# Reading side chains at the interface of a NatE minibinder

A lysine stands out on one helix of the target, its long, charged side chain neighbouring a leucine and a valine. The target is the N-terminal methionine N(alpha)-acetyltransferase NatE from Bilateria, and the binder is a 66-residue minibinder. Every structure and binding effect described here is predicted by computation, not measured.

Target sequence: MTRATIELGNVTPHNIKQLKKLNSVVFPVYYNDKFYKDVLEAGELAKLAYYNDIVVGAVCCRIDTSEKSRRLYIMTLGCLYPYRRLGIGTMMVNHVLNYVERDGNFDSIFLHVQVNNEGAIDFYKKFGFEIVETKEHYYKRIEPADAHVLQKTLRSKEQRNGTHEENGKENKKAH

Starting binder sequence: ETAEELIRRAESYLNEEERERFRRRVEFLRSNGVDIKEFLEELFSFPLFEQILKEMVKQGNFYNKQ

The predicted pose of the binder on its target:
Amino acid sequence: MTRATIELGNVTPHNIKQLKKLNSVVFPVYYNDKFYKDVLEAGELAKLAYYNDIVVGAVCCRIDTSEKSRRLYIMTLGCLYPYRRLGIGTMMVNHVLNYVERDGNFDSIFLHVQVNNEGAIDFYKKFGFEIVETKEHYYKRIEPADAHVLQKTLRSKEQRNGTHEENGKENKKAH
Amino acid sequence: ETAEELIRRAESYLNEEERERFRRRVEFLRSNGVDIKEFLEELFSFPLFEQILKEMVKQGNFYNKQ
Repeated sequence: MTRATIELGNVTPHNIKQLKKLNSVVFPVYYNDKFYKDVLEAGELAKLAYYNDIVVGAVCCRIDTSEKSRRLYIMTLGCLYPYRRLGIGTMMVNHVLNYVERDGNFDSIFLHVQVNNEGAIDFYKKFGFEIVETKEHYYKRIEPADAHVLQKTLRSKEQRNGTHEENGKENKKAH
Repeated sequence: ETAEELIRRAESYLNEEERERFRRRVEFLRSNGVDIKEFLEELFSFPLFEQILKEMVKQGNFYNKQ
């Protein structure tokens, strides 16, 4: 048995081109230069997945803050088909889950998937995500254009108030 | 090697239905300013490029946003 190395790594100016090429193969959606600028600034919220030094997957997230909530948005999560079912997708989702657990101040994690993407829906449901909304005409250039919102709730409003104050991670909220 | 030669090489791995989908994918990428020559050169550099190519022409899944 050849021992494969599967690892997550940071997105850097040195490797961003590899992320761009991965995304163009994996997704029929084009991501613009602003997306990649934001990814380079994302720290732990953007990771590449390596299979024996080859970039084969990636996860990119952003923080979505409103006056009432702080949510983590998964912008992209994908893996090249020949490298799926090796636990790489699970490793990327677990990275995100561990990040939000250590932070302690997120109310939920959410993402959009096309309504016909049964594989992705089943995948995320295994992590406690559920469909909470369906948005019509969400996608501009692909069919079906409708998207489900998948969400994993991390805390209730009552739990959030206690957890938020106790954890102290958001000590510069007026910032 | 030109973009058209690389396209023909990619198509040599595909049946007629897959070629139609591939051409639509190439046109989409081109309309968004992607250098098709560079894209296909990178695709062919993957050890499992044929499987990646075949799935690329089938896949529309795992979209979070445009």

Each candidate makes substitutions in the best design so far, initially the starting binder, and is compared with it.

## E55L and Q59A

How does the E55L, Q59A candidate compare in affinity with the starting binder?

Prediction: It falls short. Binder E55, on helix 4, rests against target Y81, which binder loop residue Q59 only grazes. The candidate has no reliable pose, and neither substitution can be blamed separately.

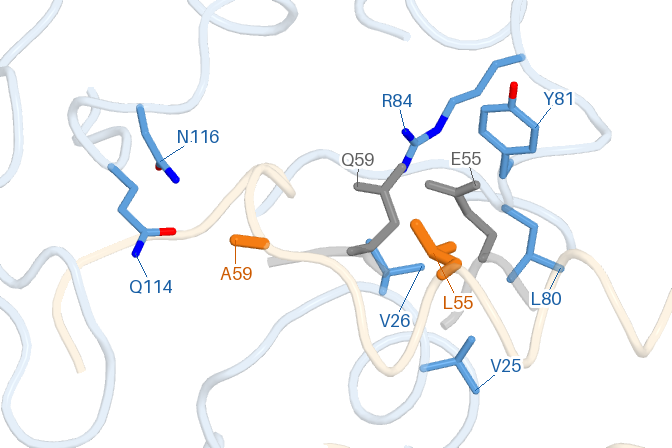
E55L and Q59A near target L80, Y81 and R84, with old side chains gray, new ones orange and target residues blue. In every panel, a dashed line is a polar contact in that particular model; the text goes by what most predictions agree on, which may be fewer bonds.

## F39S and Q66K

Does combining F39S with Q66K improve, impair or maintain binding?

Prediction: It likely impairs it. Binder F39, on helix 3, covers target S24 and V25, while the binder's last residue, Q66, meets target V29. Serine would remove much of that nonpolar cover, a plausible cause, but the candidate's placement is uncertain.

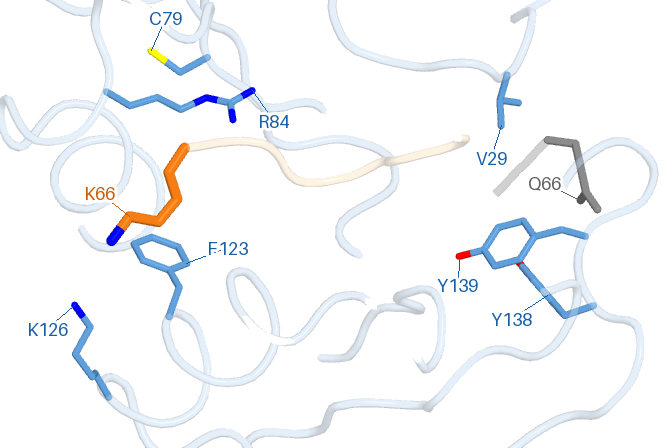
Q66K laid onto the earlier pose, near target V29, Y138 and Y139.

## S31E

Would one anticipate weaker binding with S31E?

Prediction: No, comparable binding is anticipated. The pose shifts, but neither serine nor glutamate at this helix 2 position keeps a steady contact with the target. The substitution is not carried forward here.

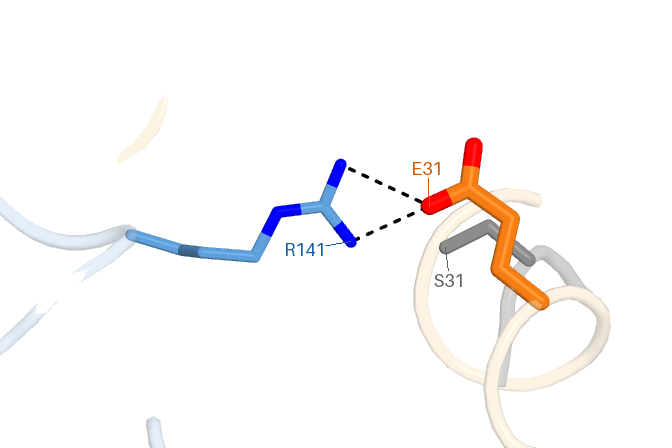
S31E shown with target R141.

## E55A and N64F

What is the effect of E55A with N64F on binding?

Prediction: Neutral. Alanine still touches target Y81, as glutamate does. In the binder's tail, N64 lies against target M75 and hydrogen bonds to the backbone of I74 and M75, whereas phenylalanine meets target Y31 and F35. Aromatic packing may offset the lost bonds.

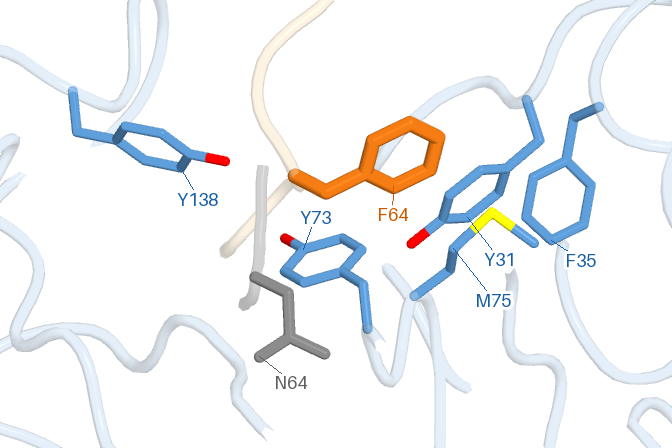
N64F near target Y31, F35 and M75, with the old binder laid onto the new pose.

## E42K and Y63F

Does binding get worse or better with E42K and Y63F?

Prediction: Most likely neither. Binder position 42, on helix 3, stays against target K21 despite the charge reversal. Binder Y63 contacts target V29, Y139 and I142, with a backbone hydrogen bond to Y139, while phenylalanine merely brushes target R141. The contacts do not explain why that loss is tolerated.

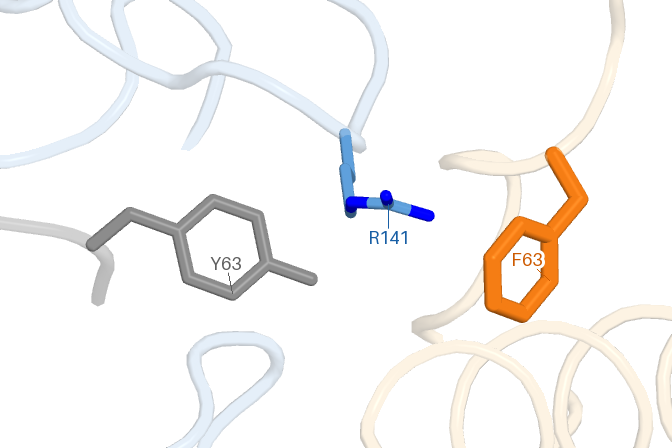
Y63F near target R141, with the old binder laid onto the new pose.

## E55K

Would E55K help or hurt the interaction?

Prediction: Neither, really. Lysine keeps the contact with target Y81 but sits near the like charge of target R84. Elsewhere, binder E42 gains a salt bridge to target K21. A negative charge at binder position 55 appears dispensable.

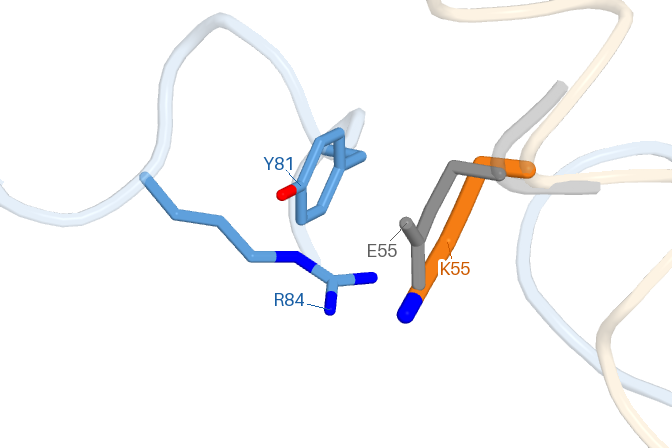
E55K beside target Y81 and R84.

## Q66M

How does the Q66M candidate compare in affinity with the best design so far?

Prediction: It matches it closely. Glutamine touches target V29, whereas methionine settles among target Y31, F35, Y73 and M75 and forms a backbone-to-backbone hydrogen bond with M75. These contacts bring no clear gain, perhaps because pinning down a flexible chain end has its own cost.

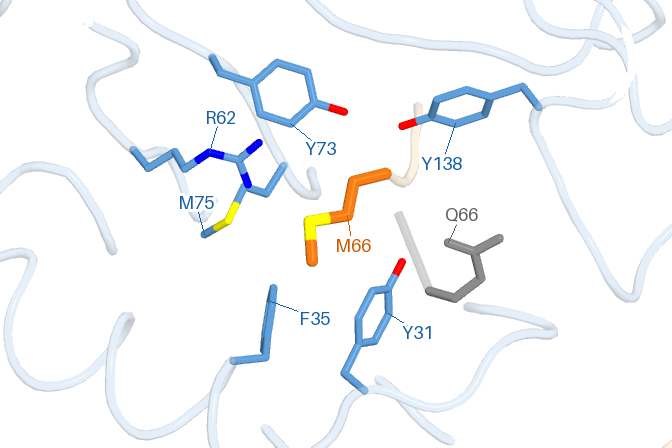
Q66M among target Y31, F35, Y73 and M75, with the old binder laid onto the new pose.

## I52L and E55F

Do I52L and E55F together improve, impair or maintain binding?

Prediction: They likely impair it. On binder helix 4, I52 lies against target L80 and P82, and E55 against target Y81. The candidate cannot be placed with confidence, so leucine's different branching, phenylalanine's nonpolar bulk or both could be responsible.

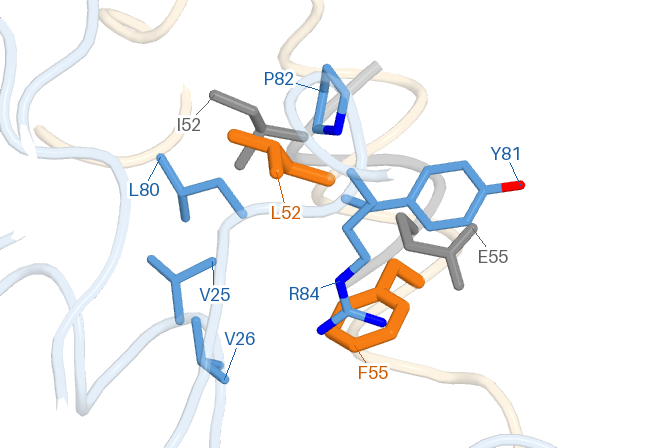
I52L and E55F near target L80, Y81 and P82.

## F39D

Would one expect the F39D candidate to bind less well?

Prediction: Yes, weaker binding is expected. The ring covering target S24 and V25 gives way to a short, charged side chain, and no dependable pose emerges. Burying a carboxylate against valine is costly. Together with the F39S candidate, this suggests that the position needs nonpolar bulk.

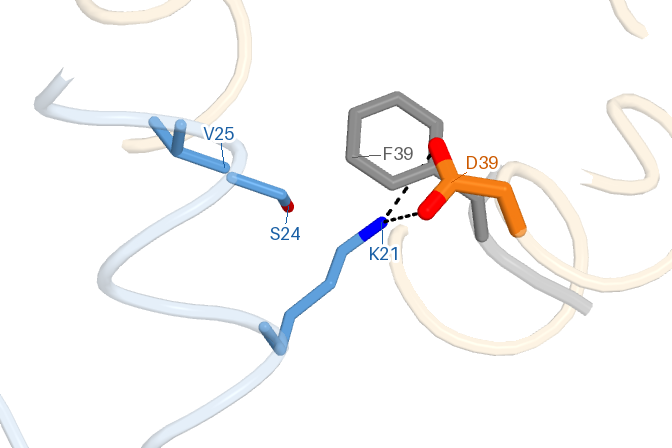
F39D beside target K21, S24 and V25.

## S31E and F46Y

What is the effect of S31E with F46Y on binding?

Prediction: Positive. Binder loop residue 46 keeps its ring against target I54 and L80, and tyrosine, with its added hydroxyl, hydrogen bonds to the backbone of target V55. Binder position 31 still lacks a steady partner. Since S31E alone is neutral, F46Y probably supplies the gain. Both are carried forward in the new best design so far.

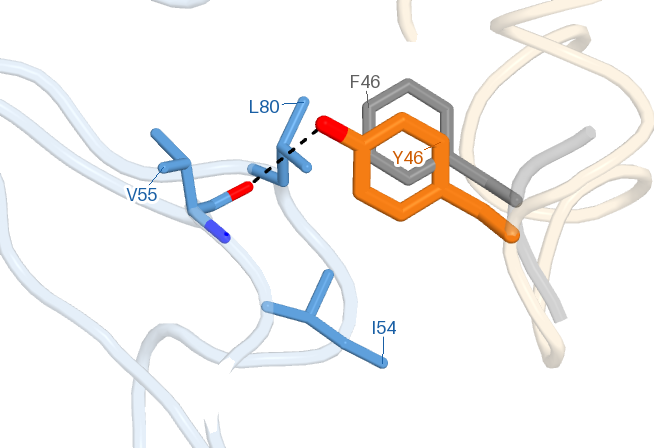
F46Y beside target I54, V55 and L80.

## Q59R and K65F

Is binding worse or better with Q59R and K65F?

Prediction: Worse, most likely. In the best design so far, neither binder loop residue holds a steady target contact. Arginine finds none either, while phenylalanine reaches target F27. That added contact does not account for the decline.

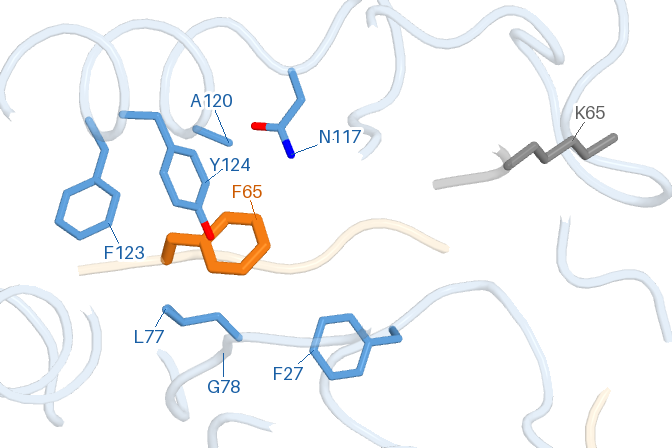
K65F near target F27, F123 and Y124, with the old binder laid onto the new pose.

## L29F and N64R

Would L29F with N64R help or hurt the interaction?

Prediction: Hurt. On binder helix 2, position 29 only skims target S24 with either side chain. Binder N64 now grazes target H112, and arginine loses even that. Such faint contacts offer little explanation.

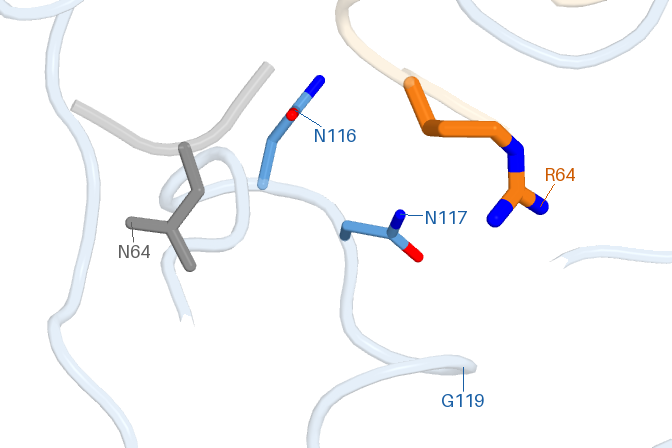
N64R near target N116, N117 and G119, with the old binder laid onto the new pose.

## F62Y and Y63Q

How does the F62Y, Y63Q candidate compare in affinity with the best design so far?

Prediction: It outperforms it by a wide margin. Beforehand, binder F62 only brushes target F27, P28, V29 and N117, and binder Y63 skims target V29 and Y30. In the shifted pose, binder Y62 lies against target P28 and I142 and hydrogen bonds to the P28 backbone. Binder Q63 contacts target R141 and E143, bonding backbone to backbone with R141 and hydrogen bonding to E143. Binder N61 also pairs its backbone with that of target E143.

Directional hydrogen bonds seem to anchor a loosely held tail, though neither substitution can take the credit alone. Both are carried forward.

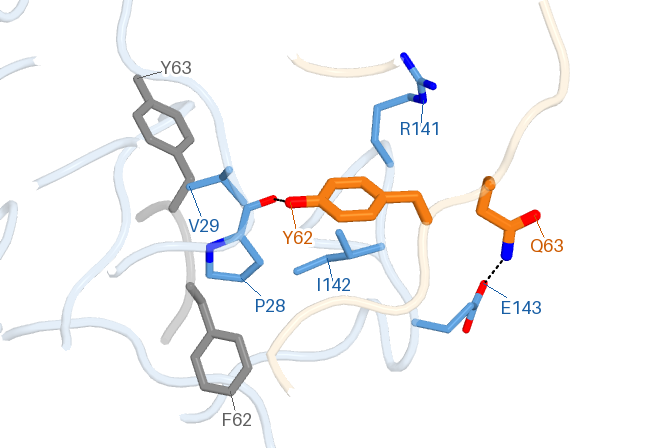
F62Y and Y63Q near target P28, R141, I142 and E143, with the old binder laid onto the new pose.

## E55L

Does E55L alone improve, impair or maintain binding?

Prediction: It likely impairs it severely. Glutamate rests on target Y81, but with leucine the binder has no trustworthy placement. Candidates with alanine or lysine here hold level, while those with leucine or phenylalanine decline. Large nonpolar side chains may suit this position poorly, although the contacts do not show why.

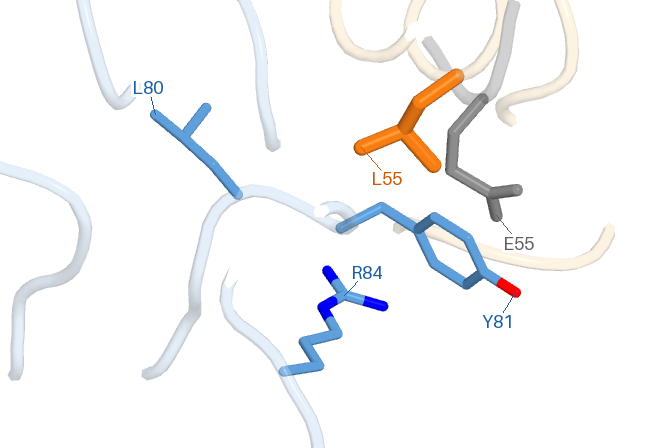
E55L beside target L80, Y81 and R84.

## F28Q and E38N

Would one anticipate weaker binding with F28Q and E38N?

Prediction: Yes, far weaker binding is anticipated. Binder F28, on helix 2, presses against target V29, Y30 and R141. Binder E38, on helix 3, forms salt bridges with target K17 and K21. The two amides remove a ring and a charge, and no reliable pose remains. Either loss could matter.

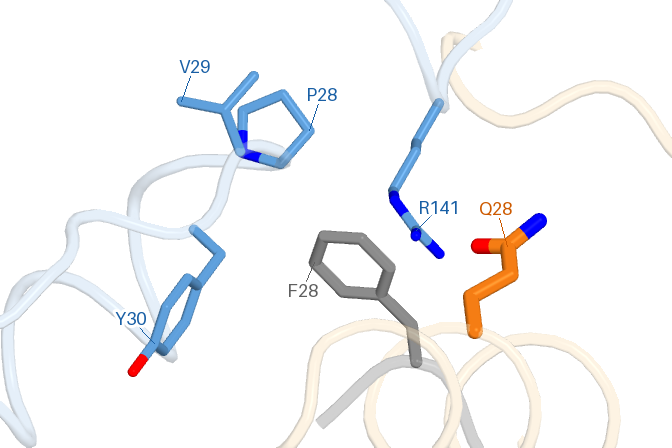
F28Q near target P28, V29, Y30 and R141.

## F28M and F39D

In a word or two, what is the effect of F28M with F39D on binding?

Prediction: Strongly negative. The binder loses one ring facing target V29, Y30 and R141 and another facing target S24 and V25, leaving its placement uncertain. F39D is already unfavorable alone in the starting binder, so this says little about methionine at position 28.

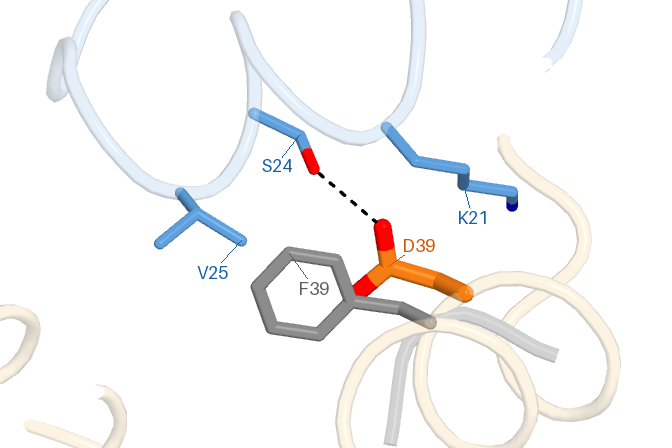
F39D shown with target K21, S24 and V25.

## E42F

Does binding get worse or better with E42F?

Prediction: Far better, most likely. Glutamate touches only target K21, whereas phenylalanine spreads across target K21, L22 and V25. Binder E38 loses its salt bridges to target K17 and K21, and binder P47 leaves target I54.

Covering the lysine's hydrocarbon stem and its nonpolar neighbours apparently outweighs those losses. This also fits the level result for the candidate containing E42K, where the charge changes but the coverage does not. E42F is carried forward.

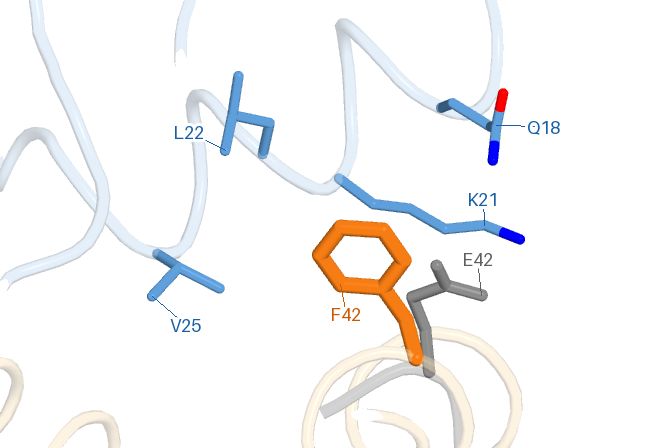
E42F beside target Q18, K21, L22 and V25.

## R25F

Would R25F help or hurt the interaction?

Prediction: Neither, really. Binder R25, on helix 2, hydrogen bonds to the backbone of target S24, V25 and F27, while phenylalanine scarcely reaches S24. Binder F28 also leaves target V29 and R141, and binder N32 loses its hydrogen bond to target Y30. New contacts from binder F39, L48 and Q59 to target K21, Y83 and P28, respectively, may compensate. The binder keeps R25.

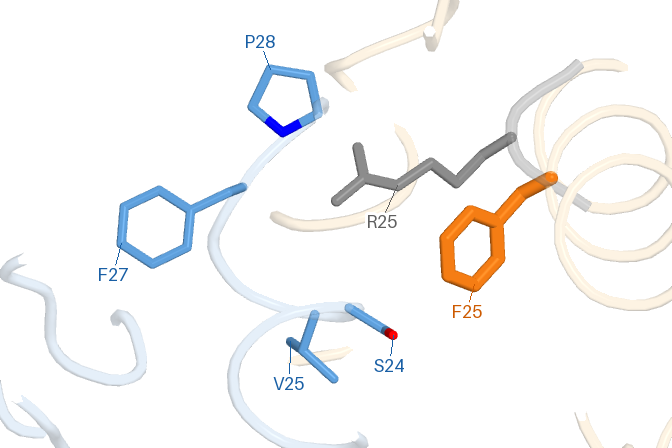
R25F near target S24, V25, F27 and P28.

## The overall best design

The best design carries S31E, E42F, F46Y, F62Y and Y63Q. It is predicted to bind far better than the starting binder, with a confidently modelled interface in which binder E31 now forms a salt bridge with target R141.

Final sequence: ETAEELIRRAESYLNEEERERFRRRVEFLRENGVDIKEFLEFLFSYPLFEQILKEMVKQGNYQNKQ

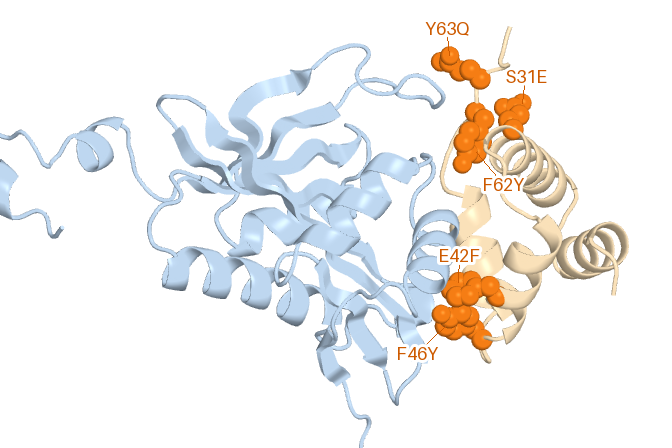
The whole final complex, with the target pale blue, the binder pale orange and side chains that differ from the start as orange spheres.

## What this target wants from a binder

The predictions favor aromatic cover over target K21, L22, S24 and V25, supplied by binder F39 and F42. On either side, binder F28 meets target V29 and Y30, and binder I52 meets target L80 and P82. Both seem worth keeping, though neither is varied alone.

They also favor side chains that combine packing with hydrogen bonding: tyrosine at binder position 46 for target I54 and V55, and the binder pair Y62 and Q63 for target P28 and the loop from R141 to E143. Extra packing at binder positions 64 to 66 brings no predicted gain in these candidates, and position 25 tolerates phenylalanine in place of arginine.

The predictions argue against aspartate, and possibly other small polar residues, at binder position 39, and against replacing F28 and E38 together with amides. At binder position 55, beside target Y81, they accept glutamate, lysine or alanine and disfavor leucine and possibly phenylalanine.